# Tuning a nanobody against a bacterial cytoplasmic protein

The target is a bacterial cytoplasmic protein, or possibly one domain of it. Its binding site consists mostly of loops, with a few helical residues.

Target sequence: MPTQPLDPLTAREHTSRHRDALEASALCGCFYCLTTFPPTEIQEWWDDETTAVCPHCGVDAIIGDSVVALTPEFLKAMQAYWFQD

Starting nanobody: QVKLEESGGGSVQTGGSLRLTCAASGRTDSLEIMGWFRQAPGKEREFVSGIGLNGDRTGYADSVKGRFTISRDNAKNTVDLQMNSLKPEDTAIYYCAANVAFFISGREELYKYWGQGTQVTVSS

Modelled complex:
């Protein structure tokens, strides 16, 4: 088990202007719609082509596995923190 | 508890420019995202642009990339949309939208607050 899991607030720093981290990843995950996909599926980029838009739901809520273990539990925790009132 | 007011709309010829401003008032300290949607006659409202108020992200619909620029002034609680190289297809009512969520979306149901809209008309 990791001794210091990545909390959602700290993870936010990895959700924009992050193309290098996504391209270094094997998988990316969207924490709005909870899908995972290789970075090659990303078709739309914002912030001068540096921030990914989810190819499944269109929200810029993507993080890559180069910076965090992309477990279903992590993605659900991110979704709850950022999108559930 | 948040009020959004658009200004800067009007009529221009193809190739012209307009600058829209959205002013937020009320309890604005919780807002994280502001942006613009537009609705042409007979069409669904569509995403135009969005900006994170902490400066970490901007987004543009493909149809406006390279022509429109969104910017913010947090001291004034305003967001501007500079619209250059306007086309007749840009004719629409432009709505300011805002949300407490941190992420930009083209999905209008993610936006909690809306202005009344300002008309932009581009003639050929």
């Amino acid at each position: 088990m990791p001794t210091q899991p990545l909390d959602p607030l700290t993870a936010r720093e990895h959700t924009s202007r992050h193309r290098d981290a996504l391209e270094a990843s094997a998988l990316c995950g969207c924490f709005y719609c909870l899908t995972t996909f290789p970075p090659t599926e990303i078709q739309e980029w914002w912030d001068d082509e540096t921030t990914a838009v989810c190819p499944h739901c269109g929200v810029d809520a993507i993080i890559g596995d180069s910076v965090v273990a992309l477990t279903p539990e992590f993605l659900k925790a991110m979704q709850a923190y950022w999108f559930q009132d | 508890q948040v009020k959004l007011e658009e200004s800067g709309g009007g009529s221009v010829q193809t190739g012209g420019s307009l600058r829209l401003t959205c002013a937020a008032s009320g309890r604005t300290d919780s807002l994280e995202i502001m942006g613009w949607f537009r609705q042409a006659p007979g069409k669904e409202r569509e995403f135009v642009s969005g900006i994170g108020l902490n400066g970490d992200r901007t987004g543009y619909a493909d149809s406006v990339k390279g022509r429109f620029t969104i910017s913010r002034d947090n001291a004034k609680n305003t967001v501007d949309l500079q619209m250059n190289s306007l086309k007749p297809e840009d004719t629409a009512i432009y709505y300011c939208a805002a949300n407490v969520a941190f992420f930009i979306s083209g999905r209008e149901e993610l936006y909690k607050y809306w202005g009344q809209g300002t008309q932009v008309t581009v003639s050929s």

The site mixes aromatic residues (F31, Y32, W46, W82, F83) with acidic ones (E44, D47, D60). Numbering is sequential along each chain, with no antibody scheme. Every structure and effect described here comes from computer prediction rather than measurement.

## The CDR3 core and neighboring CDR2

What does F103A/I104R do to the starting design?

The binder's F103 nestles among target residues T15, F31, D60, A61, W82 and F83, while its I104 rests on W46 and hydrogen-bonds to D60 through the backbone. The variant comes out far behind in the prediction and is dropped. No reliable bound arrangement emerges, plausibly because alanine leaves the phenyl ring's pocket unfilled.

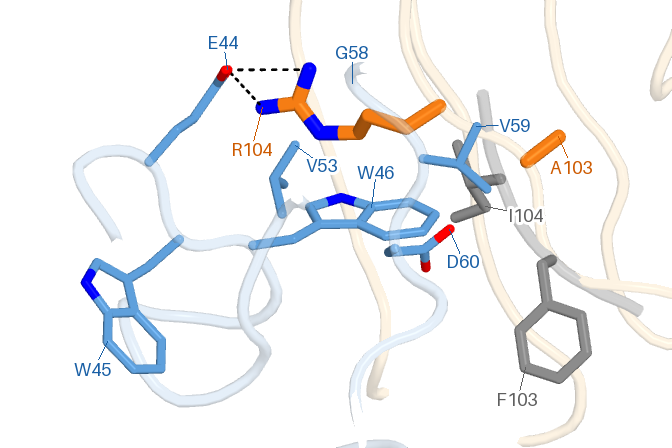
F103A/I104R near target W46, V59 and D60, with old side chains gray, new ones orange and target residues blue. In every panel, a dashed line is a polar contact in that particular model; the text goes by what most predictions agree on, which may be fewer bonds.

How does G59S/S105T fare?

Binder G59 grazes target W46, and binder S105 brushes G58 and V59. The pair is predicted to impair binding. S59 now presses on W46 and T105 also brushes D60, but neighboring hydrogen bonds to target T15, W46 and D47 disappear. The added bulk may nudge the binder out of place.

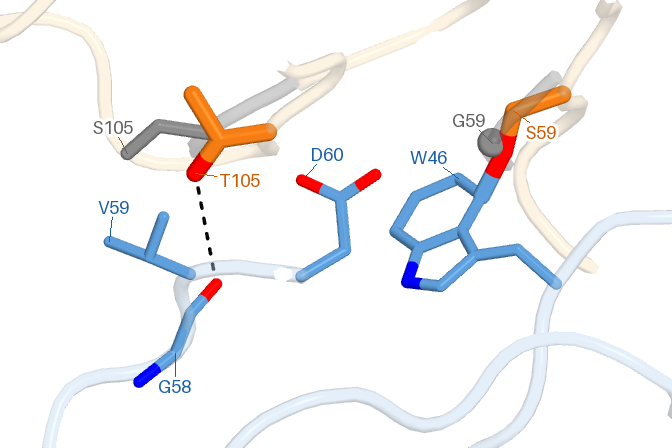
G59S/S105T beside target W46, G58, V59 and D60.

What about S105I/L110F?

Binder S105 only skims the target, whereas L110 lies against target Y32. The calculation disfavors this variant. I105 reaches W46 and F110 stays on Y32. CDR2 gains salt bridges to target R17 and D47, yet the same hydrogen bonds vanish, suggesting that a branched residue fits poorly at 105.

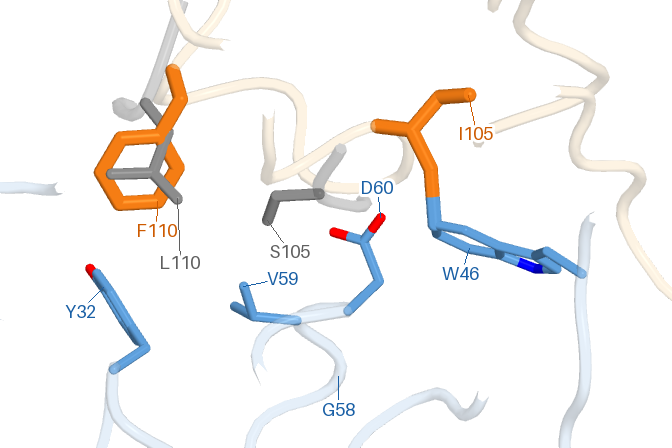
S105I/L110F with target Y32, W46 and G58 through D60.

What happens with F102Y/S105A?

Binder F102 leans on target R12 and W82, and S105 sits beside G58 and V59. This variant comes out far ahead in the prediction and becomes the best design so far. Y102 keeps R12 and hydrogen-bonds to target S16, while the A105 backbone bonds to D60. Alanine may let the loop settle closer, though neither mutation is tested alone.

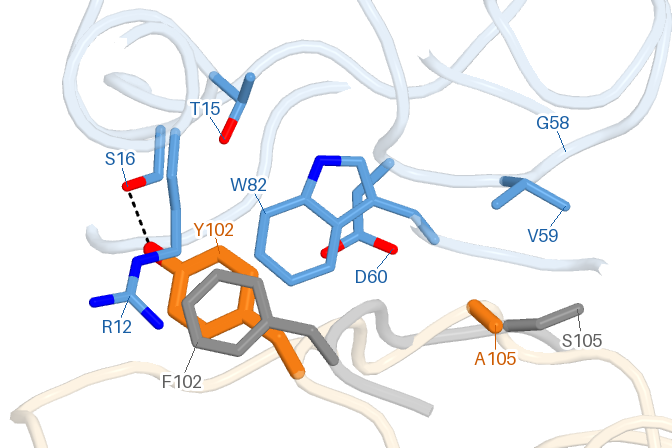
F102Y/S105A among target R12, S16, D60 and W82.

## CDR2 and the flanks of CDR3

What follows from G59I/R107W?

Binder G59 lies just beside target W46. Binder R107 contacts Y32 and V59 and hydrogen-bonds to the C57 backbone. The variant is a far poorer predicted binder than the best design so far. With no dependable placement, contacts cannot explain why, although either larger side chain could crowd the interface.

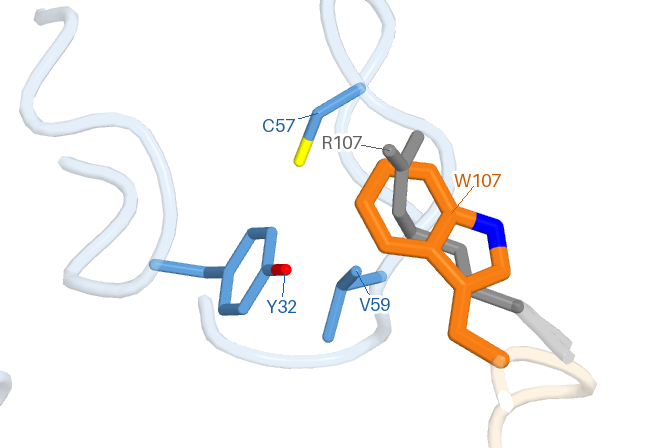
R107W near target Y32, C57 and V59.

And R57Y/R107W?

Binder R57 touches target S16 and forms salt bridges with D47 and D60, while R107 meets Y32, C57 and V59. The calculation strongly disfavors the pair, and again the complex is uncertain. Removing positive charges near an acidic site may hurt, but the shared tryptophan is also a suspect.

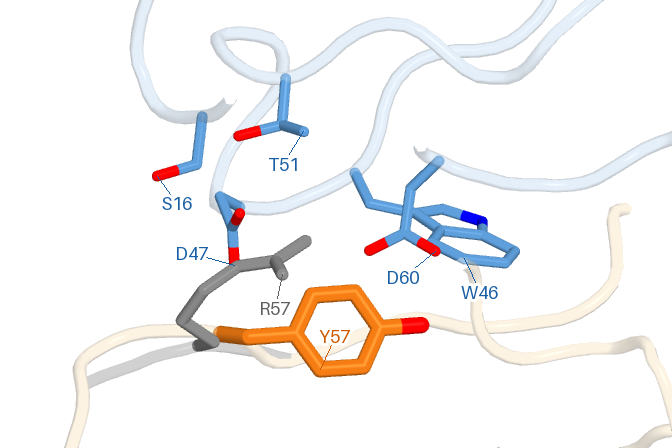
R57Y, overlaid on the earlier design's pose, near target S16, D47 and D60.

How does A101N/G106K compare?

Binder A101 has no lasting target contact, and G106 scarcely reaches target W46. These mutations are predicted to improve binding, and both are kept. N101 hydrogen-bonds to the backbone of target W82 and touches F83. K106 stretches along E44, W46 and G58, forming a salt bridge with E44 and a backbone hydrogen bond with G58. The gain probably comes from engaging surface that was little used.

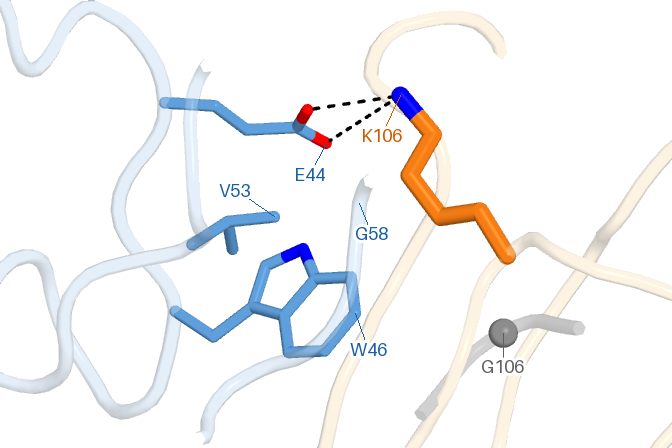
G106K with target E44, W46, V53 and G58.

What does K106R/E109L change?

Binder K106 pairs with target E44, while E109 lightly touches Y32. The prediction is essentially level, so the variant is not adopted. R106 retains the salt bridge and the G58 backbone bond, and L109 finds no steady partner. Either positive side chain seems to serve at 106.

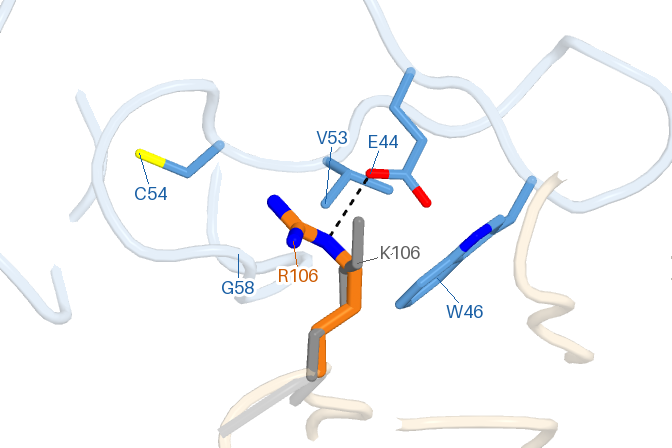
K106R beside target E44, W46 and G58.

Where does N101S/Y102F land?

Binder N101 contacts target W82 and F83, and Y102 now rests on R12 and W82. The variant roughly ties with the best design so far in the calculation, and is set aside. S101 makes only glancing contact, while F102 keeps both partners. Apparently neither the asparagine's hydrogen bond nor the tyrosine's hydroxyl is essential.

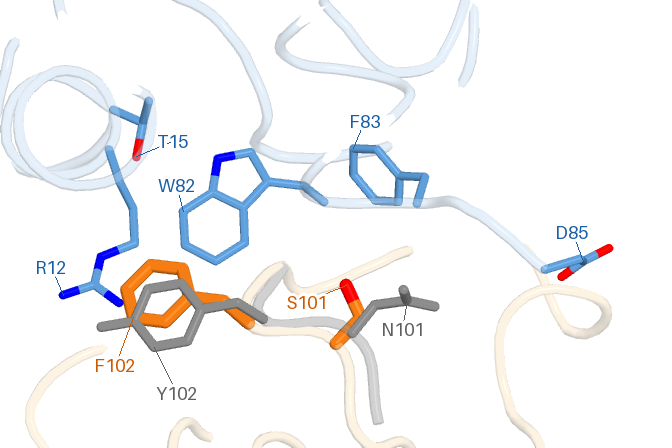
N101S/Y102F near target R12, W82 and F83.

What is the effect of D56G/R107H?

Binder D56 hydrogen-bonds through its backbone to target R17, and R107 lies against C57. Predicted binding hardly moves, and neither mutation is kept. G56 preserves the bond, which needs no side chain, and H107 settles on Y32. Position 107 therefore seems not to require arginine.

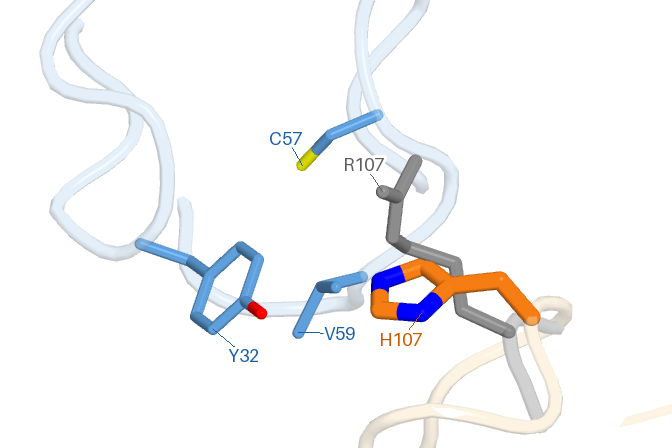
R107H with target Y32, C57 and V59.

## CDR3 around target D60, F83 and W46

What comes of N101T/F103N?

Binder N101 meets target W82 and F83, while F103 fills the pocket they share with T15, F31, D60 and A61. The calculation shows no clear preference, so the best design so far stands. Both new residues touch F83, and N103 hydrogen-bonds to the side chain and backbone of D60. These polar bonds may offset the lost ring.

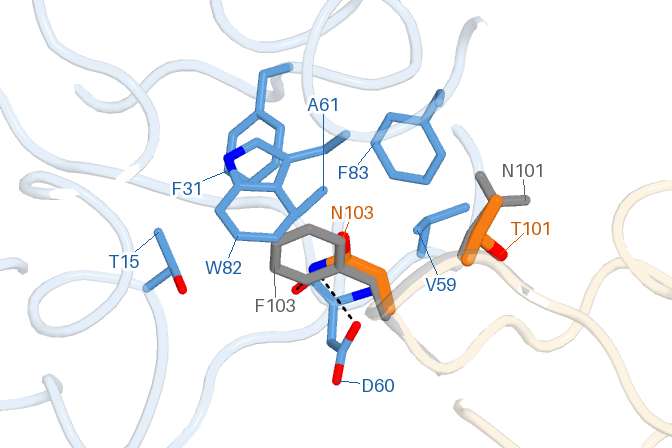
N101T/F103N among target F31, D60, W82 and F83.

And D56S/F103A?

Binder D56 holds target R17 through its backbone, and F103 occupies the pocket. This variant is a poorer predicted binder. S56 keeps the R17 bond, but A103 reaches only D60 and F83. Despite new contacts elsewhere, the likely problem is that alanine offers neither phenylalanine's bulk nor asparagine's hydrogen bonds.

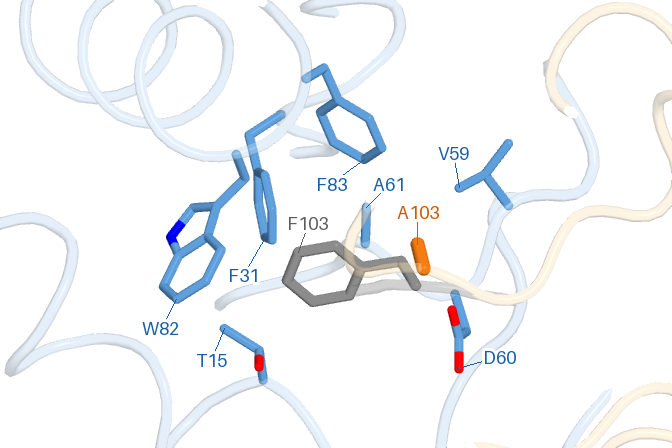
F103A near target T15, F31, D60, W82 and F83.

What does I104R do alone?

Binder I104 lies on target W46, with its backbone bonded to D60. Predicted binding is about unchanged, and isoleucine stays. R104 preserves those contacts and adds salt bridges to D47 and D60, but binder R57 loses its own bridge to D60, so the changes may cancel. This points toward F103A as the main liability in the first variant, although the background differs.

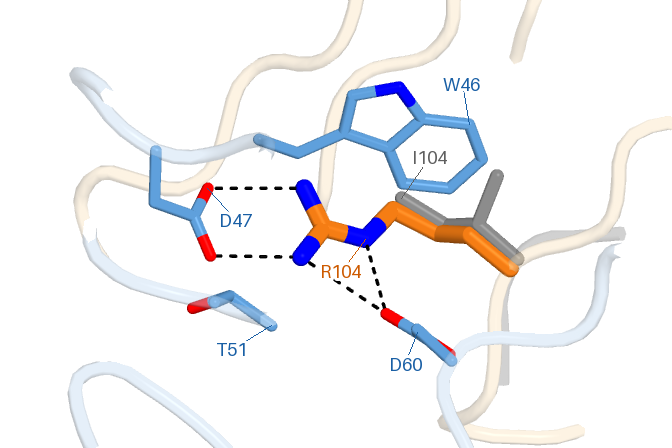
I104R beside target W46, D47, T51 and D60.

How does N99S fare?

Binder N99 makes no consistent contact with the target. The mutation is favored by the calculation and joins the best design so far. S99 makes none either, so contacts do not explain the gain. An effect on the shape of CDR3 is one possibility.

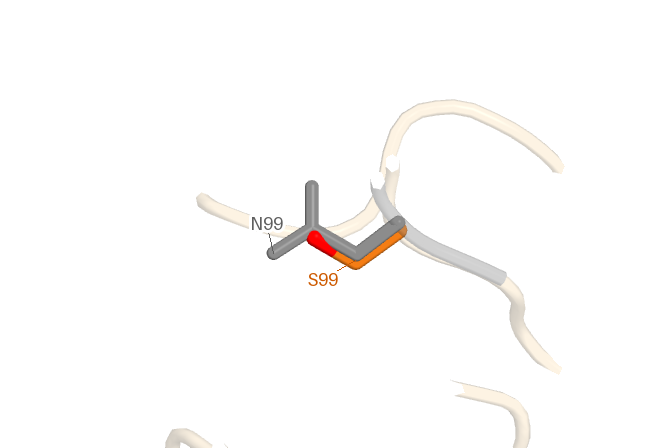
N99S, with no target residue near enough to draw.

What happens with G59S/I104S?

Binder G59 grazes target W46, while I104 covers that ring and pairs with the D60 backbone. The variant falls far behind in the prediction. S104 keeps a bond to D60 but loses W46 and the backbone pairing. S59 presses on W46, and binder Y60 loses its hydrogen bond there. Crowding at 59 and a gap at 104 may both contribute.

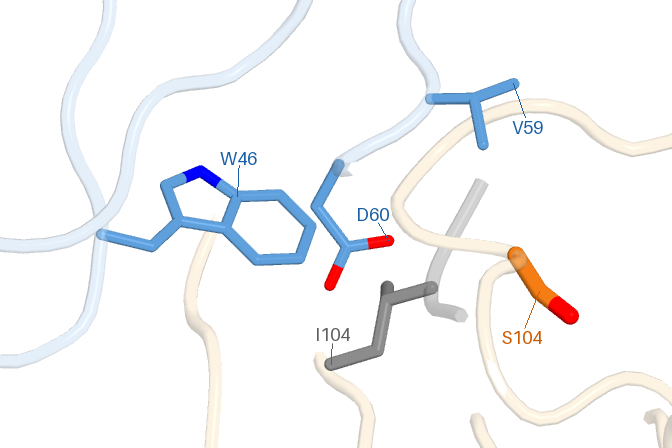
I104S with target W46, V59 and D60.

What about N101P/K106Y?

Binder N101 touches target F83, and K106 spans E44, W46 and G58. The pair is predicted to impair binding severely. P101 still meets F83, and Y106 keeps the lysine's neighbors and adds V53, but a hydrogen bond replaces the E44 salt bridge. The lost charge, proline's restriction of the backbone, or both could be responsible.

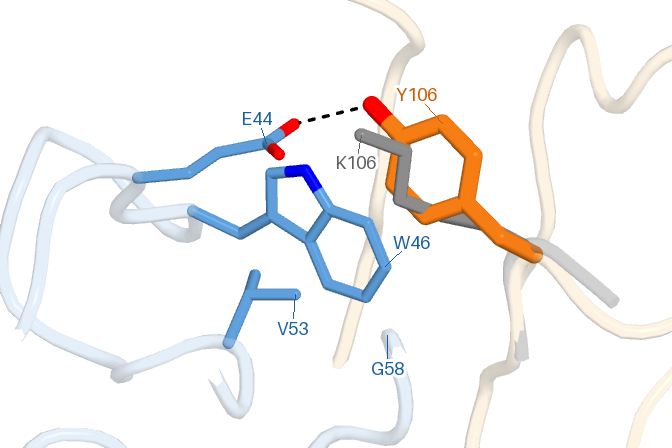
K106Y near target E44, W46, V53 and G58.

## The whole interface

The best design overall carries N99S/A101N/F102Y/S105A/G106K and is a far better predicted binder than the start, with a confidently modelled interface.

Final sequence: QVKLEESGGGSVQTGGSLRLTCAASGRTDSLEIMGWFRQAPGKEREFVSGIGLNGDRTGYADSVKGRFTISRDNAKNTVDLQMNSLKPEDTAIYYCAASVNYFIAKREELYKYWGQGTQVTVSS

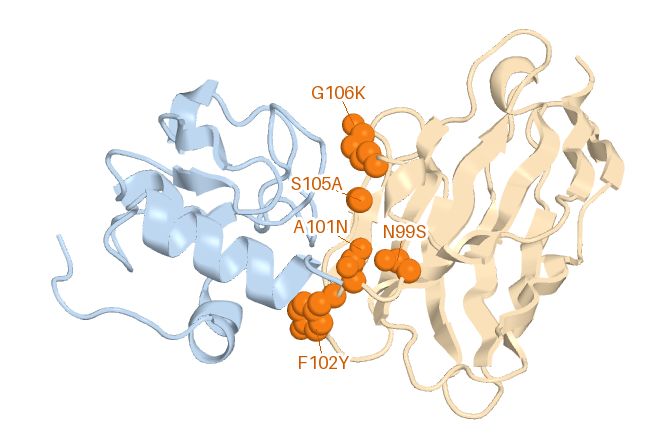
The final complex, with the target pale blue, the binder pale orange and side chains that differ from the start as orange spheres.

What does this target want from a binder?

The predictions favor a CDR3 whose backbone pairs with target G58 and D60, supported by binder R57 and T58 at the acidic D60 and D47. Binder position 103 suits a pocket-filling phenylalanine or a hydrogen-bonding asparagine. Position 104 suits a side chain long enough to cover W46, such as isoleucine or arginine, and 106 a lysine or arginine facing E44. The favored designs also have an aromatic ring at 102 against R12 and a small alanine at 105, while serine at 99 helps without steady target contact. Positions 56, 101 and 109 appear more tolerant.

The predictions disfavor variants with alanine at 103, serine at 104, threonine or isoleucine at 105, serine or isoleucine in place of G59, or tryptophan at 107, as well as N101P/K106Y. Each of these mutations appears only alongside another, so individual blame remains an inference.